A serine on one of the target's helices, a turn along from a glycine, lies where side chains from both helices of a minibinder meet. The target is a putative lactose-specific phosphotransferase enzyme IIA component from Amygdalobacter, possibly just one domain of it. All the structures and binding outcomes here come from computation, and none has been measured.

The target sequence is: MDDLELIFCQIIAQAGTAKSNYIEAMRCAREADFAKAESLINEANPAFMKAHEAHRELLVKEADGEKIPFSLLLMHAEDQLNSAEIFKTISEETLATMCTLLAKK

The 78-residue starting binder is: DKKDKDKKDKDKKSKKDKKKLSKKKAEILAEIVIAAAKIIARIAKSGGSSPASLLLIRVYLDTLQDLFILAKRLLNNN

Co-folded model of the target and the binder:
């Protein structure tokens, strides 16, 4: 396994960790457990940043003239990083929405 | 003697590179195991039958499948 494949695996694994926490945060927000929802988002953010930093390593390699070959693993890593970013936004908006709605009642 | 020393130096550098790669591989595998364990626990806790609960369970299962595929890949490419 070469260094590029390890970077792809790191992106997918860290993105998966982040997504799992963001999703669980949304579940907690639905149950009005806002403290736990916020804690899960705060736990997810470092994993998301690790995935993003691993992806940045690919950008640096390409900027240095290295050609990053296409592979299904690379495309999956890109998809999972993007998915994790979407779930980050959705979990944050879900928590904010639930807090606003329940504070009104 | 000189040829043997140059071969020994190349072997030492290659062994050091393998050890660094193996350590990074082990770190990623540990992260995968921890993530999978958390997801399994969250799936086991999920007993709801609502459409929203089913969507979340499906995403957890897809993520867990990814993690198992990655673990298999890391272990088979030692």

That serine is the target's S20, and the binder surrounds it with I39 and R42 from its first helix and Y60 from its second. From there the interface runs past the target's G16, A13, C9 and L6 to M1. Each candidate makes one replacement in the baseline, the best design so far.

The first candidate, V59E, scores level with the baseline. Valine lies against the target's I23 and F87, and glutamate keeps both contacts while adding a salt bridge to the target's K19. The ion pair may only repay the cost of drawing a charge partly out of water. Valine stays.

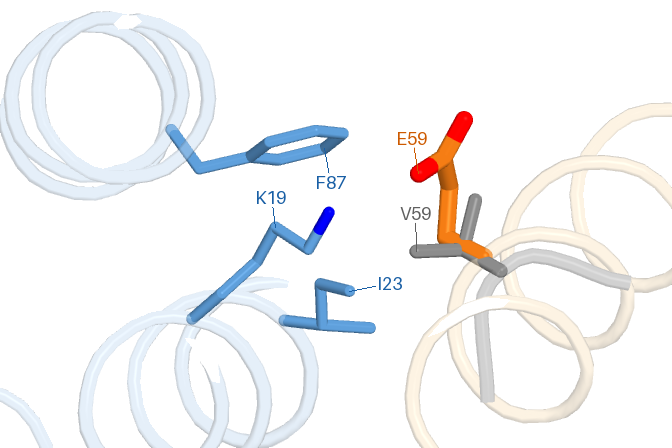
V59E beside the target's K19, I23 and F87, with the old side chain gray, the new one orange and target residues blue. Only one of the repeated predictions is pictured each time, with dashes for its possible hydrogen bonds; the description keeps to bonds found in a majority of the models.

I39H is predicted to impair binding severely. Isoleucine rests on the target's S20, whereas with histidine the binder has no reliable placement, so there are no new contacts to read. A rigid, polar ring may fit poorly where the helices come this close.

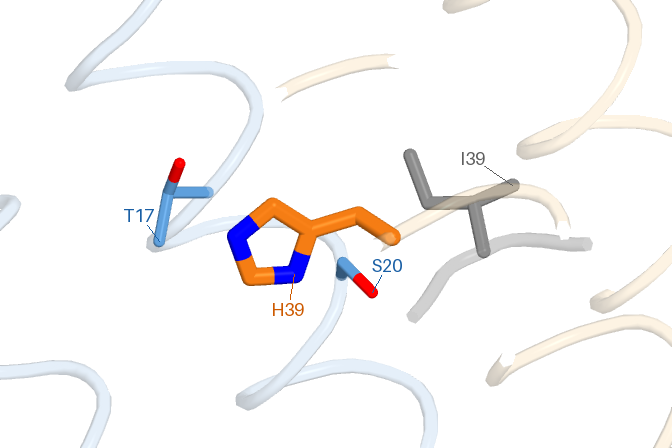
I39H with the target's T17 and S20.

With L70G, predicted binding is essentially unchanged. Leucine covers the target's C9, I12 and A13, while glycine only grazes C9 and I12. Elsewhere, the binder's A35 reaches the target's T17, and its T63 and D66 engage the target's K19, though D66 loses its hydrogen bond to the target's H76 and the binder's L56 and L74 give up some packing. These shifts may offset the missing side chain, and the baseline keeps leucine.

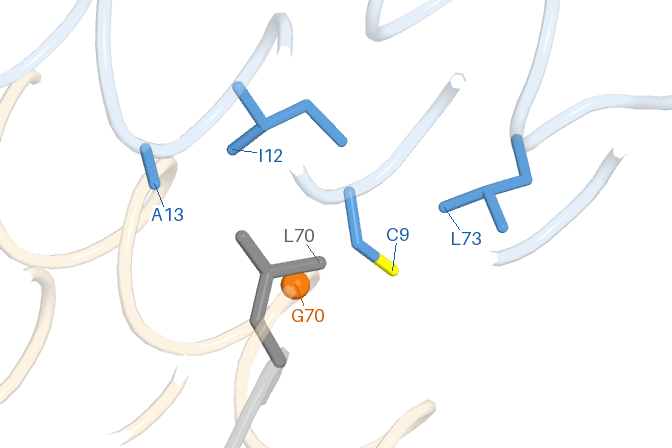
L70G with the target's C9, I12, A13 and L73.

I28K scores far below the baseline. Isoleucine sits against the target's L6 and Q10, and the lysine version yields no trustworthy complex. The likely trouble is a charged group in a tight, largely nonpolar spot.

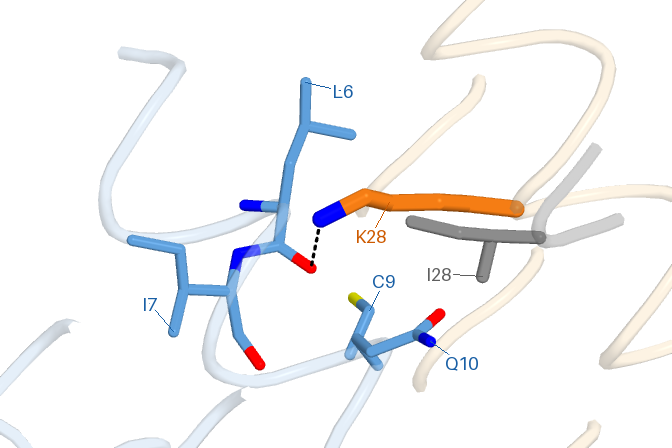
I28K with the target's L6, I7, C9 and Q10.

N77S makes no appreciable difference to the score. Near the binder's C terminus, asparagine touches the target's M1, and the smaller serine does the same. The replacement is not kept.

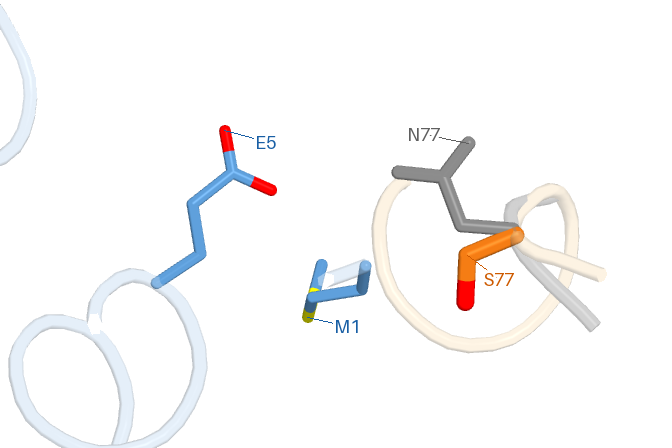
N77S with the target's M1 and E5.

For I39E, the prediction is a large loss of binding. Isoleucine's contact with the target's S20 gives way to a complex too uncertain to interpret. Histidine and glutamate differ in shape and charge but are both polar, which suggests that this position needs a nonpolar surface even though it faces a serine.

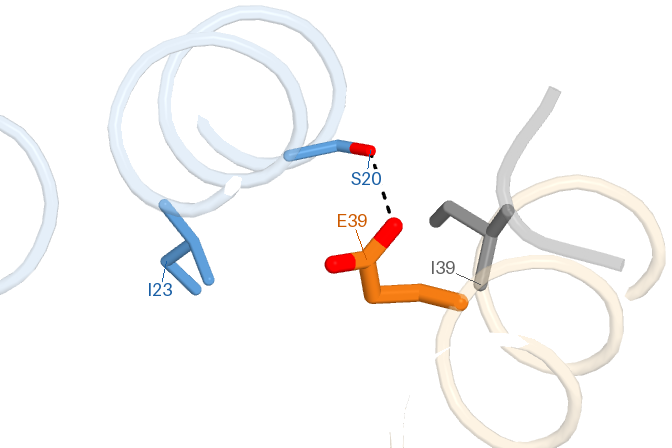
I39E with the target's S20 and I23.

N77H scores about the same as the baseline. Asparagine's contact with the target's M1 disappears, and histidine finds no lasting partner, so that contact seems to be worth little. Asparagine remains.

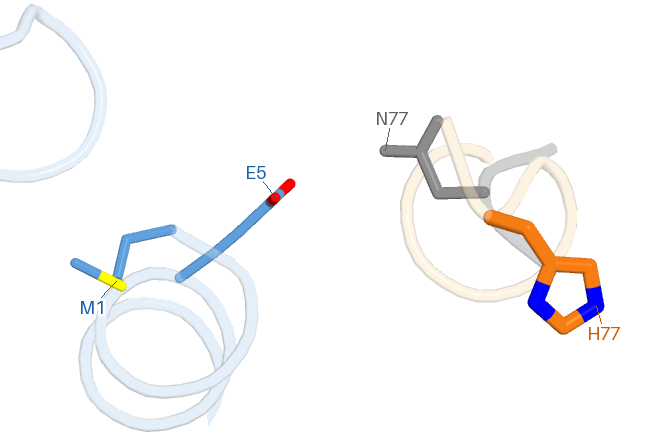
N77H with the target's M1 and E5.

L74I leaves predicted binding where it was. Leucine and isoleucine both lie against the target's M1, and the flexible methionine presumably accommodates either branching pattern. The baseline retains leucine.

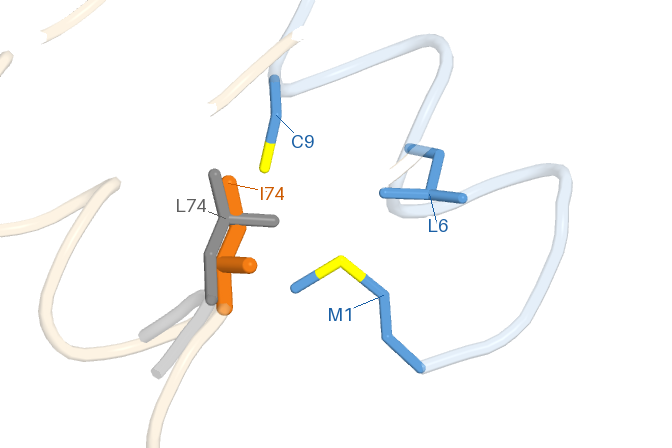
L74I with the target's M1, L6 and C9.

The next candidate, L21W, also ties with the baseline. Tryptophan preserves leucine's contact with the target's L6 and extends to D3, while the binder's R73 slips off the target's M1. There appears to be room for a large ring at this edge but little reward, and it is not adopted.

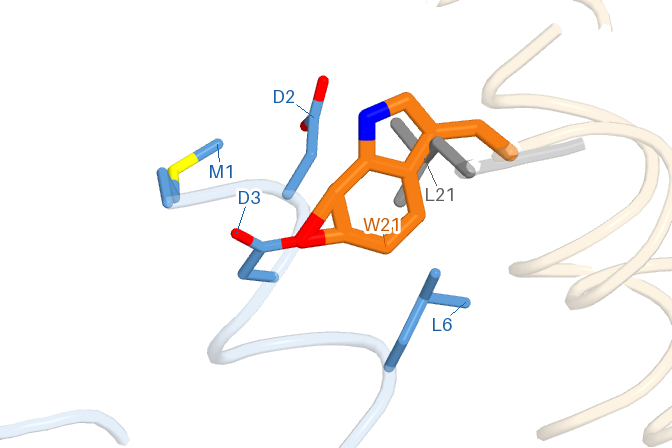
L21W with the target's M1, D2, D3 and L6.

I28L is predicted to improve binding. Isoleucine touches the target's L6 and Q10, while leucine, branching one carbon farther out, touches C9 and Q10. The binder also gains a salt bridge from E31 to the target's K50, and packing from A35 onto the target's T17 and from D66 onto its I12. The binder's R73 loses its packing against the target's M1 and L73. Since the two side chains are isomers, shape is the probable explanation, with leucine letting the helices seat better. This candidate becomes the baseline.

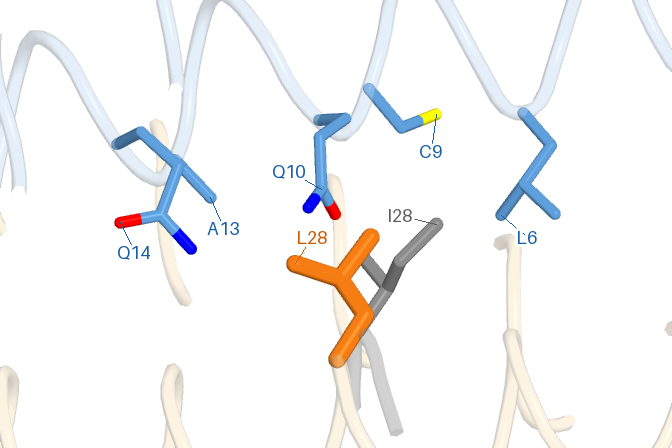
I28L with the target's L6, C9, Q10, A13 and Q14.

R42E falls far below the new baseline. Arginine hydrogen-bonds to the backbone and side chain of the target's S20 and to N21, and lies along N21 and E24. With glutamate, no dependable binding mode emerges. It is shorter, cannot donate those hydrogen bonds and would bring negative charge near the target's E24, any of which could contribute.

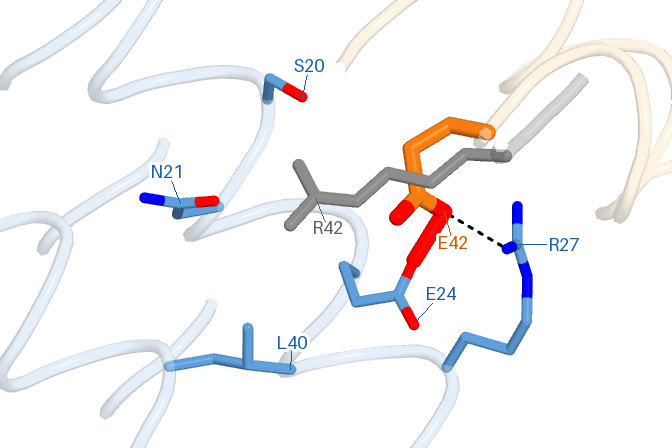
R42E with the target's S20, N21, E24, R27 and L40.

T63I scores above the baseline. Threonine touches only the target's G16, while isoleucine spreads across G16, K19 and S20, and the binder's R73 regains the target's L73. Glycine leaves a hollow on a helix surface, and a larger, nonpolar side chain plausibly fills it better, with the carbon stem of the target's K19 as a wall. I63 is carried forward alongside L28.

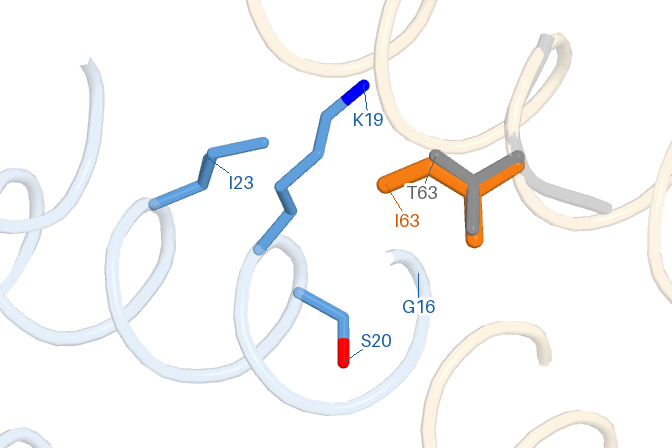
T63I with the target's G16, K19, S20 and I23.

Tried on this updated baseline, N77S again has no real effect on predicted binding. Serine touches the target's M1 just as asparagine does, so the position looks as indifferent as before and is left alone.

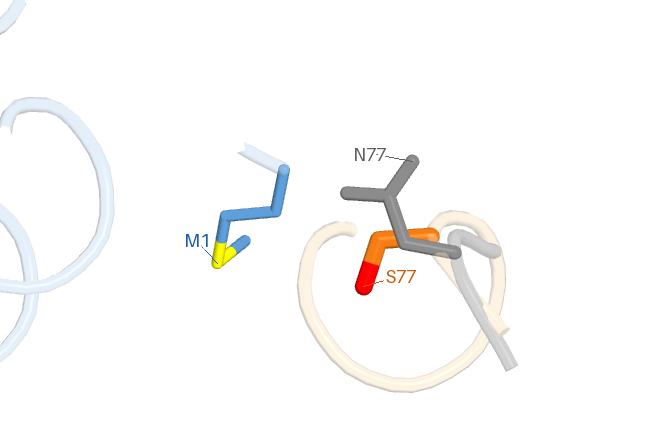
N77S with the target's M1.

L28F is predicted to impair binding sharply. Leucine fits against the target's C9 and Q10, but phenylalanine leaves the binder without a convincing position on the target. The ring is hydrophobic, so bulk is the likelier problem. Taken with isoleucine and lysine, this points to a snug space for a medium-sized aliphatic side chain.

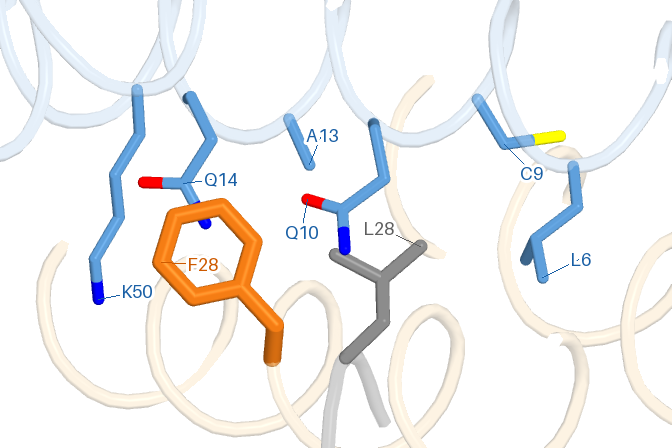
L28F, laid onto the earlier design's pose, with the target's L6, C9, Q10, A13, Q14 and K50.

R73K comes out even with the baseline. Lysine preserves arginine's salt bridge to the target's E5 and its packing on the target's L73, and adds a contact with M1. Either long, positive side chain seems to serve, and arginine stays.

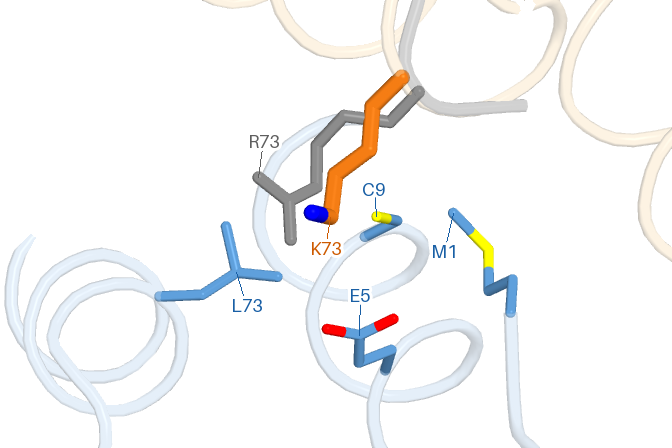
R73K with the target's M1, E5, C9 and L73.

With L21M, the score hardly moves. Like tryptophan, methionine keeps leucine's contact with the target's L6 and reaches D3, again with no evident benefit. Leucine is retained.

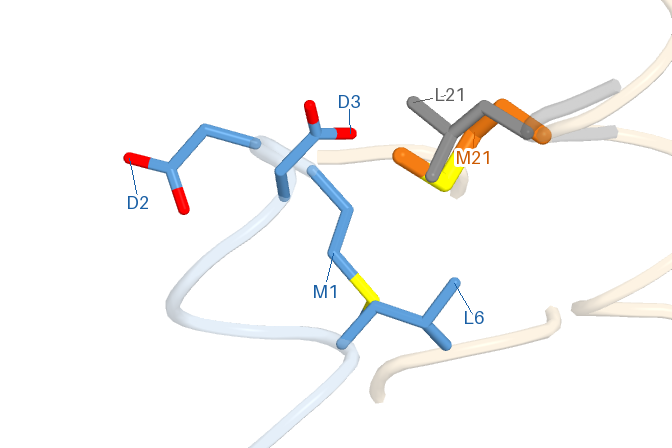
L21M with the target's M1, D2, D3 and L6.

Y60Q is predicted to improve binding. Tyrosine lies over the target's S20 and I23 and hydrogen-bonds to the backbone and side chain of its E24. Glutamine keeps the packing but moves the hydrogen bonds to the backbone and side chain of S20. Its slimmer amide, able both to donate and to accept, may suit this crowded spot better than a ring does. Q60 joins the baseline.

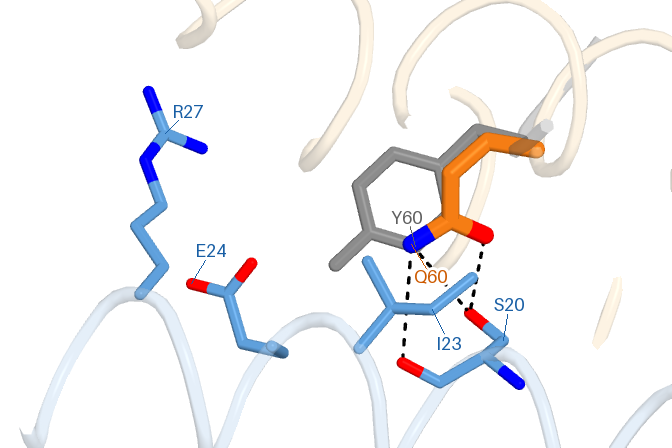
Y60Q with the target's S20, I23, E24 and R27.

L74K scores well below the baseline, a large drop. Leucine rests on the target's M1, but lysine makes no persistent contact, and the binder also loses the packing of A35 on the target's T17 and of N77 on M1. Those losses alone hardly explain the size, since other candidates shed M1 contacts without penalty. Given that isoleucine is tolerated, the charge is probably what this nonpolar corner rejects. Leucine stays.

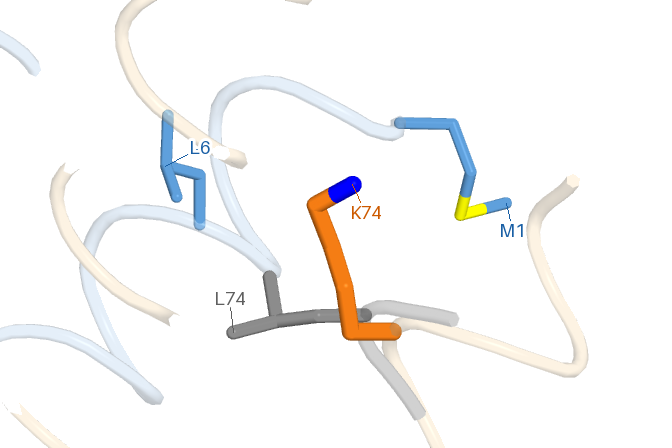
L74K with the target's M1 and L6.

The best design overall combines I28L, T63I and Y60Q. It scores far above the starting binder, and its interface is predicted with confidence.

Its sequence is: DKKDKDKKDKDKKSKKDKKKLSKKKAELLAEIVIAAAKIIARIAKSGGSSPASLLLIRVQLDILQDLFILAKRLLNNN

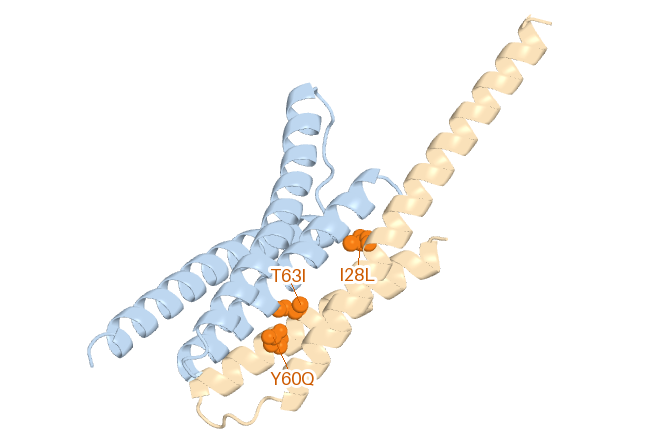
The whole final complex, with the target pale blue, the binder pale orange and the side chains that differ from the start as orange spheres.

For this target, the predictions favor closely fitted aliphatic side chains along the helical face, with hydrogen bonds focused on the target's S20. On the binder, that means leucine at 28 against the target's C9 and Q10, isoleucine at 63 over its G16, and isoleucine at 39 against its S20. Arginine at 42 and glutamine at 60 supply the polar partners for that serine, and leucine or isoleucine at 74 covers the target's M1.

Binder positions 21 and 77 accept varied side chains, 73 takes either arginine or lysine, and 59 and 70 tolerate glutamate and glycine respectively, all without predicted gain. Extra contacts at the margins, even a salt bridge, need not help. The predictions argue most strongly against lysine at 28 or 74, a bulky ring at 28, polar side chains such as histidine or glutamate at 39, and reversing the charge at 42.